Target, a bacteriophage protein: MSVESNTMIEELGDKGHWLRKFRKAKNLNTLQLMVSNAIDKYHKTPAIAAAIYLAECQREREMEQGRYLDR

Starting binder, a nanobody (VHH): QVQLVETGGGLVQPGGSLRLSCTASGFTFNDPYMHWVRQAPGKGLEWLSGIYISTGYTFYADSVKGRFTISRDNAKNTLYLQMNSLQPDDTAVYFCAKGISATLPSAFDYWGQGTQVTVSS

Computed backbone of the complex, before any changes:
Amino acid sequence: MSVESNTMIEELGDKGHWLRKFRKAKNLNTLQLMVSNAIDKYHKTPAIAAAIYLAECQREREMEQGRYLDR
Amino acid sequence: QVQLVETGGGLVQPGGSLRLSCTASGFTFNDPYMHWVRQAPGKGLEWLSGIYISTGYTFYADSVKGRFTISRDNAKNTLYLQMNSLQPDDTAVYFCAKGISATLPSAFDYWGQGTQVTVSS
């Protein structure tokens, strides 16, 4: 395991990192494009993929409720 | 034209298992998500599980986590739901759906007609 890979997992494996990016999406189509691009890059790293999907799930709830959520 | 067809429903005893299938036709079996959703008698829709088709990444509602397993076979354009430890309150019509959302049934664009699952002695 390289030092670069471990540092990348810590940064990109954080749901908050992806949620901050996904909060820029104004609709579900844009959100899915952002998710798809992220998954294309990182799906082979399970911790990162999980963070991406968890952030998408939270952002979808935020869009449904019309407000940001703590989790 | 997109069509989703569910099969594999039926009557099963409490504690039993059942495997549902959903076959897609009229399109290539593509990104992003496919889902299983159920509707118990007199109740609203309950999302159960989803899968990101291209990567196989899966999600589960807490109510079915550990008992149900979603999977897919992209070569056969088929989505599966393995249901174990079934109880009477799992009785419902089970729908296969496709859409861009990971969790929001209101954003699912294509729905099958559903298959009945009845769990009873």

Numbering is sequential along each chain, and residues belong to the binder unless marked as the target's. All structures and binding outcomes are computed predictions, untested by experiment.

The site is largely helical. In CDR1, P32 rests on target Q32 and Y33 hydrogen-bonds to target E56. CDR2 surrounds target Y53 with Y52, T55, Y57 and F59. In CDR3, I100 lies against target L28, N29 and Q32, while residues 101 to 104 gather around the acidic target E60.

## Variant 1

The Y33F/F59R/L104I variant's predicted affinity falls sharply, and no reliable complex emerges. Y33F removes the hydroxyl that can bond to target E56, F59R puts a charge where a ring covered target Y53 and C57, and L104I reshapes the contact with target E60 and E64. Any of these could be responsible.

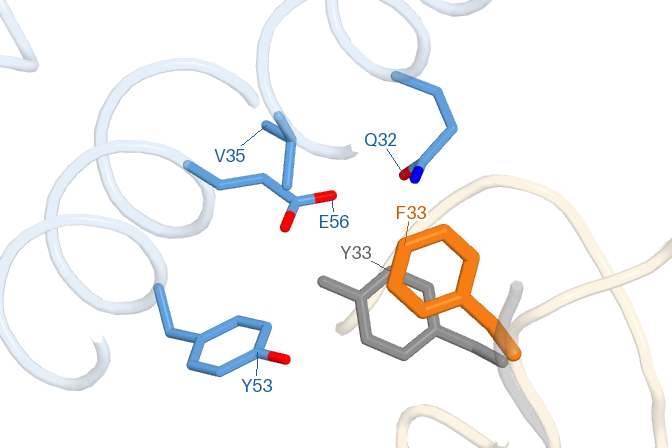
Y33F overlaid on the earlier pose near target Y53 and E56, with the old side chain gray, the new one orange and target residues blue. Only one of the repeated predictions is pictured each time, with dashes for its possible hydrogen bonds; the text follows the consensus of the predictions, so the two can differ.

## Variant 2

Relative to the starting sequence, N30S/Y52R/S101A makes the modeled interaction much stronger. Y52 hydrogen-bonded to target Q32; R52, longer and richer in donors, bonds to both target Q32 and S36 while still lying against target Y53. The I100 backbone also gains a bond to target Q32.

These gains plausibly outweigh the loss of the S101 and T103 side-chain bonds to target E60 and some packing on target A50 and C57. Residue 30 makes no lasting contact in either form. No change is tested alone, and all three carry forward as the parent sequence.

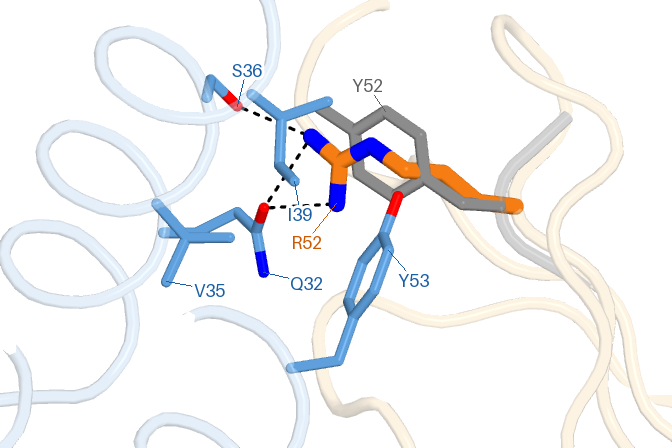
Y52R beside target Q32, S36 and Y53.

## Variant 3

Consider F29S/S30N/R52H, which is predicted to hurt binding badly. H52 still meets target Y53, but the bonds to target Q32 and S36 disappear, as does the I100 backbone bond. Residues 29 and 30 stay off the interface, so histidine's shorter reach is the likeliest cause.

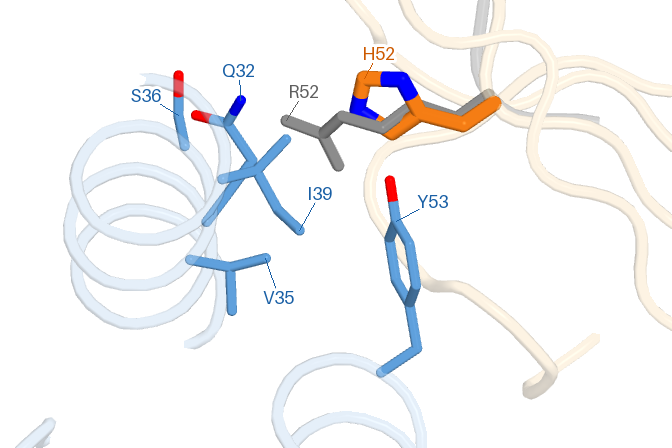
R52H beside target Q32, S36 and Y53.

## Variant 4

Modeled here is Y33I/Y57W/A101K, and it appears to impair binding severely. The binder cannot be placed with confidence, so its new contacts are unknown. Isoleucine cannot replace the Y33 bond to target E56, tryptophan enlarges a ring that sat on target Y53, and any attraction between lysine and target E60 seems insufficient to compensate.

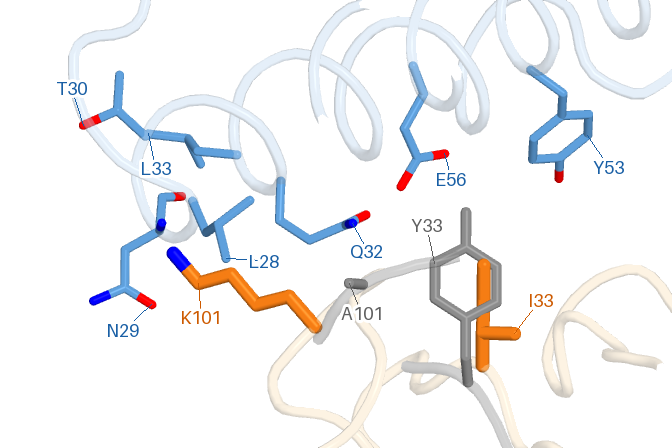
Y33I/A101K overlaid on the earlier pose, with target N29, Q32, Y53 and E56.

## Variant 5

The L104T variant's computed affinity drops steeply, leaving no dependable binding geometry. L104 lay against target E60 and E64, whose side chains offer nonpolar carbons below their charged tips. Threonine is probably too short and polar to cover them. This single change marks position 104 as important.

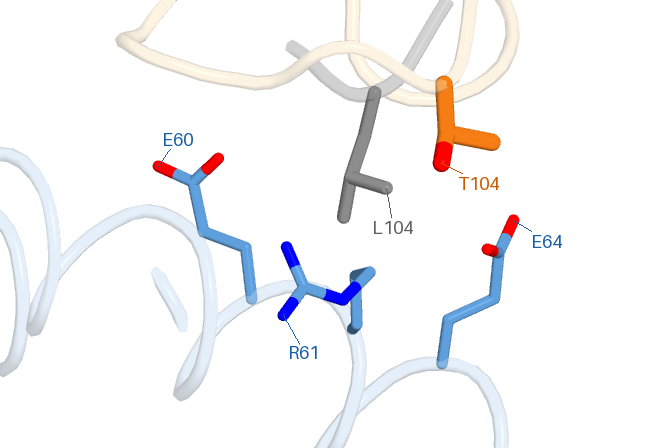
L104T overlaid on the earlier pose, with target E60, R61 and E64.

## Variant 6

Relative to the parent sequence, Y57A/L104F/S106G makes the predicted interaction far weaker, with no trustworthy pose. The changes remove a ring from target Y53, put a rigid aromatic in leucine's place, and delete the S106 hydroxyl, which in the parent sequence bonds to target E64. Their effects cannot be separated.

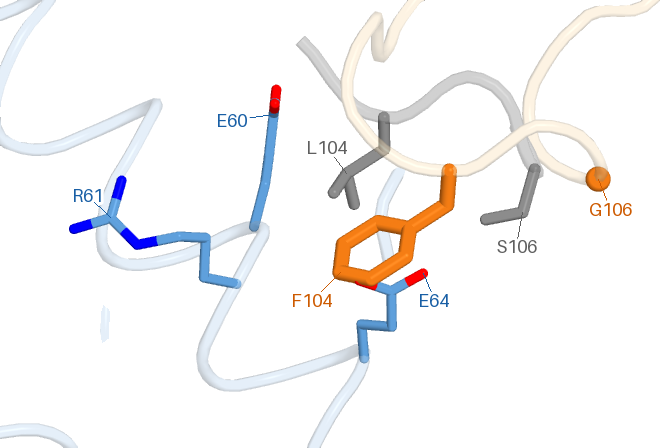
L104F/S106G overlaid on the earlier pose, with target E60, R61 and E64.

## Variant 7

Next is F59Y, which is expected to hurt binding greatly. F59 touched target Y53 and C57, and Y59 keeps only the former. R52, T55 and Y57 all lose their contacts with target Y53, and Y57 now meets target A49. The added hydroxyl seems to fit poorly, unsettling CDR2 as a whole.

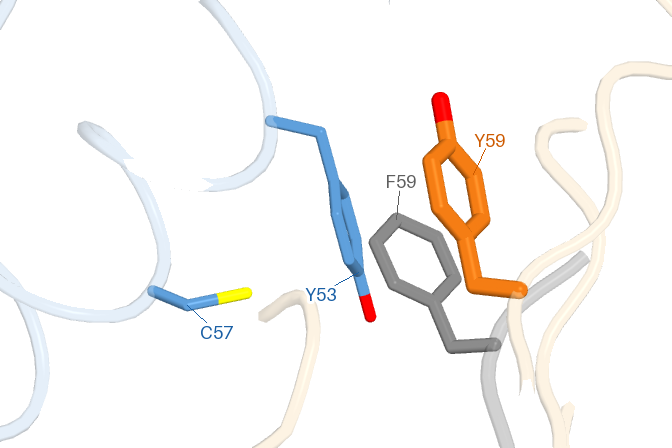
F59Y beside target Y53 and C57.

## Variant 8

This model carries R52H/A101S/P105I, and binding appears strongly impaired. S101 and T103 recover their side-chain bonds to target E60, and T103 again touches target C57. However, H52 only grazes target S36, and both bonds to target Q32 are gone. I105, like the proline, makes no stable contact. The recovered bonds apparently cannot make up for losing arginine.

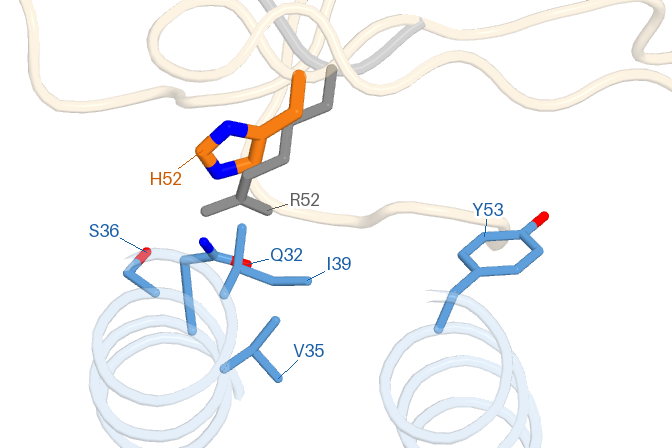
R52H among target Q32, S36, I39 and Y53.

## Variant 9

The R52H/T58S/F108M variant's predicted affinity decreases greatly, and its placement is uncertain. Neither T58 nor F108 had a steady target contact, so suspicion falls again on the loss of R52 and its bonds to target Q32 and S36.

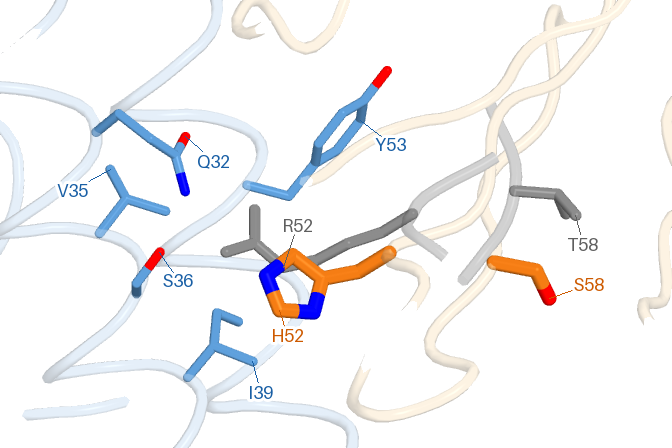
R52H/T58S overlaid on the earlier pose, with target Q32, S36 and Y53.

## Variant 10

Against the parent sequence, S30N/R52H/P105I makes the computed interaction much weaker. H52 stays against target Y53, and Y33 joins it there, but the arginine's hydrogen bonds are missing. Residues 30 and 105 remain out of contact. Histidine fares poorly with each set of companions, which points to position 52 itself.

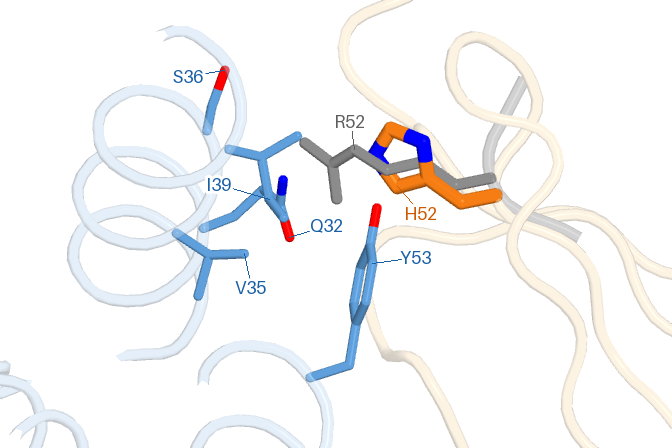
R52H near target Q32, V35, S36 and Y53.

## Variant 11

Consider F29S/G56L/P105I, which is predicted to help binding. None of these positions holds a target contact before or after, so contacts do not explain the gain. Replacing a glycine and a proline may alter the shapes the loops prefer. All three changes enter the parent sequence.

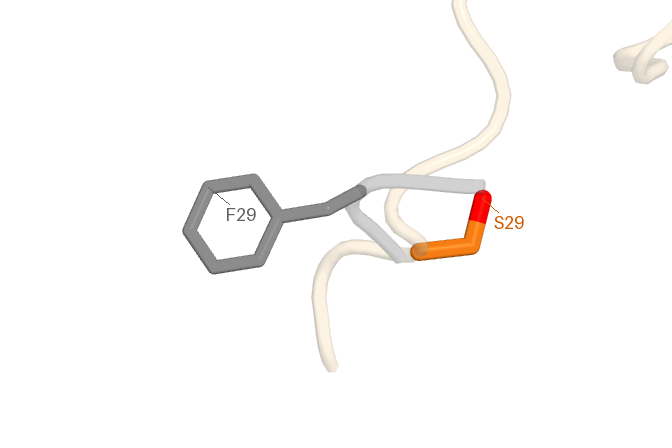
F29S with the old binder overlaid on the new pose and no target residue close enough to draw.

## Variant 12

Modeled here is R52Y/L56R/A101S, and it appears to impair binding. Y52 rests on target I39 and Y53 without bonding to target Q32 or S36. I100 loses its hold on target Q32, and S106 its bond to target E64. Residue 56 stays out of contact.

In return, S101 and T103 bond to target E60, and packing on target A50 and C57 is restored. The trade largely reverses variant 2 and suggests that R52 with A101 is the better pairing.

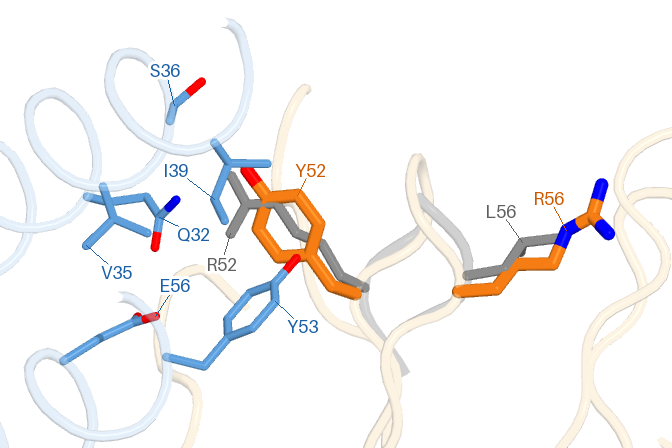
R52Y/L56R with target Q32, S36, I39 and Y53.

## Variant 13

The R52N/S54A/L56G variant's expected affinity falls sharply, with no convincing complex. Asparagine can donate hydrogen bonds but is probably too short to span target Q32 and S36 as arginine did. S54 and L56 had no lasting contacts, though indirect effects remain possible.

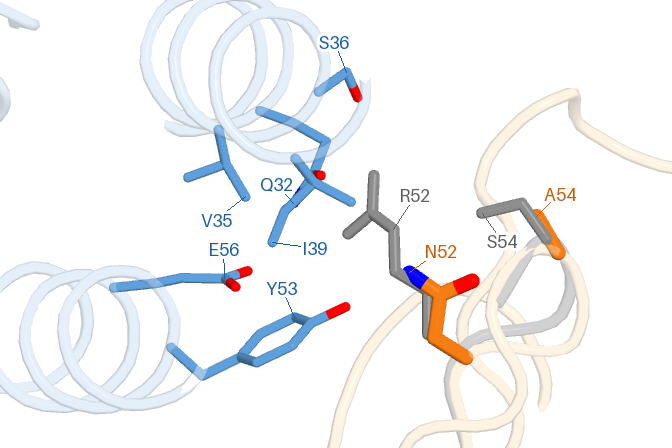
R52N/S54A overlaid on the earlier pose, with target Q32, S36 and Y53.

## Variant 14

Relative to the parent sequence, R52N/T55V/F59V makes the predicted interaction far weaker and leaves the pose unresolved. T55 touched target H43 and bonded to target Y53; valine has a similar shape but no hydroxyl. With the arginine and the F59 ring also gone, three partners of target Y53 change at once.

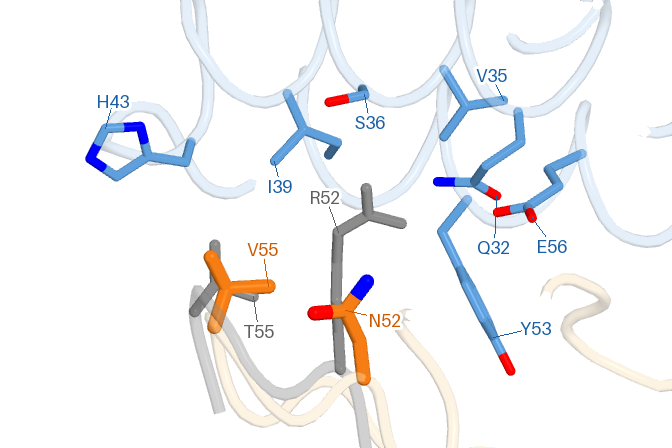
R52N/T55V with target Q32, S36, H43 and Y53.

## Variant 15

Next is I100L, which hurts modeled binding badly. Leucine keeps the contacts with target L28, N29 and Q32, including the backbone bond. Elsewhere, F59 leaves target C57 and S106 loses its bond to target E64. The different branching may shift the binder, although the local contacts do not explain so large a drop.

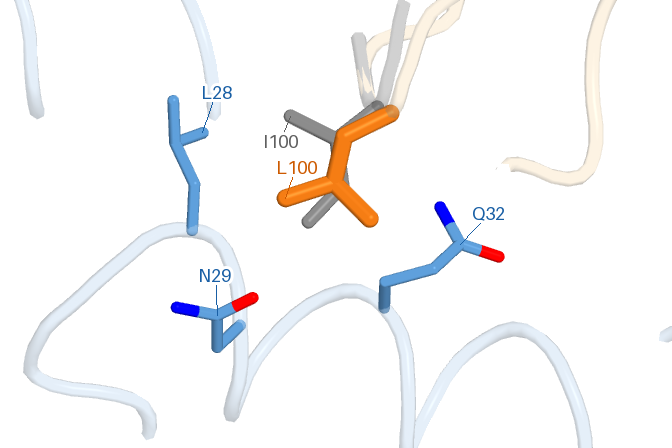
I100L beside target L28, N29 and Q32.

## Variant 16

This model carries Y57R/I100Y/L104I, and binding appears severely impaired, with no reliable placement. Y57R removes a ring from target Y53, I100Y adds bulk near target L28 and Q32, and L104I moves a branch point beside target E60 and E64. Each could spoil a close fit.

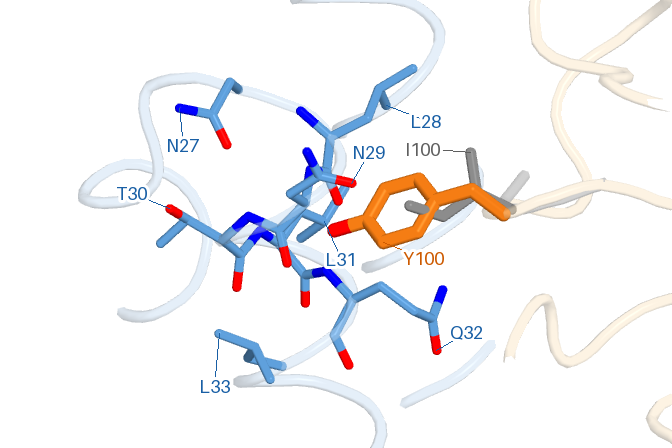
I100Y overlaid on the earlier pose, with target L28, N29 and Q32.

## Variant 17

The Y33S/I100W/T103P variant's computed affinity decreases greatly, and no credible pose is found. Serine probably cannot reach target Y53 and E56 as Y33 did, and tryptophan may crowd the I100 site. Proline lacks the backbone NH with which T103 could bond to target E60.

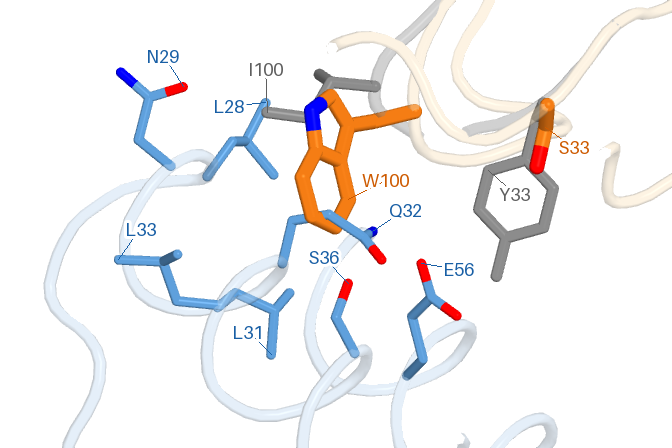
Y33S/I100W overlaid on the earlier pose, with target L28, Q32 and E56.

## Variant 18

Relative to the parent sequence, F108M makes the predicted interaction stronger. Neither residue steadily touches the target, while A102 stops packing against target E56 and T103 loses its backbone bond to target E60. The contacts thus leave the gain unexplained; flexible methionine may let CDR3 settle differently. The change is kept, and its benefit here suggests it was not the main problem in variant 9.

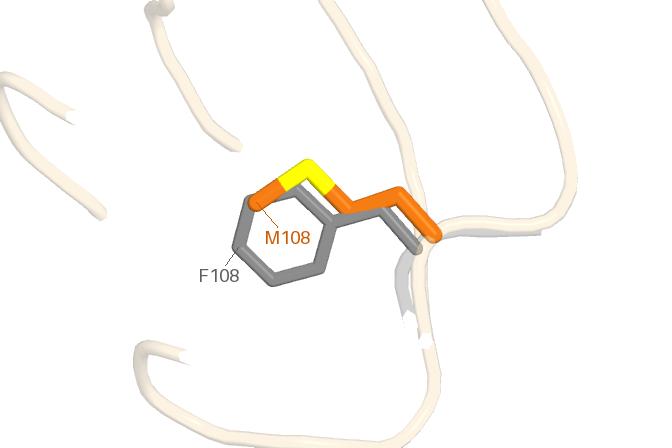
F108M, with no target residue close enough to draw.

## What the predictions favor

The best design is variant 18, which carries F29S/N30S/Y52R/G56L/S101A/P105I/F108M and is predicted to bind far better than the start.

Final sequence: QVQLVETGGGLVQPGGSLRLSCTASGFTSSDPYMHWVRQAPGKGLEWLSGIRISTLYTFYADSVKGRFTISRDNAKNTLYLQMNSLQPDDTAVYFCAKGIAATLISAMDYWGQGTQVTVSS

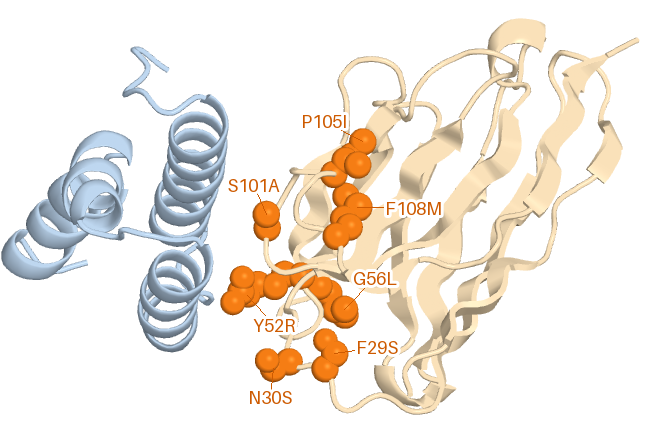
The final complex, with the target pale blue, the binder pale orange and side chains that differ from the start as orange spheres.

The predictions favor a long hydrogen-bond donor at position 52, with arginine bridging target Q32 and S36. Around target Y53 they favor the T55 hydroxyl, the Y57 ring and a plain phenyl ring at 59, with Y33 bonding to target E56. The evidence for 33, 52, 55 and 57 comes only from combined changes.

In CDR3, aliphatic shape appears to matter: isoleucine at 100 against target L28, N29 and Q32, and leucine at 104 against target E60 and E64. The A102 backbone and S106 supply hydrogen bonds to those two glutamates, and a small alanine suffices at 101. Changes away from the interface, such as F108M, can also help.

The predictions argue against shortening R52, adding a hydroxyl to F59 or making 104 small and polar. Even a change as conservative as I100L carries a large predicted cost on this surface.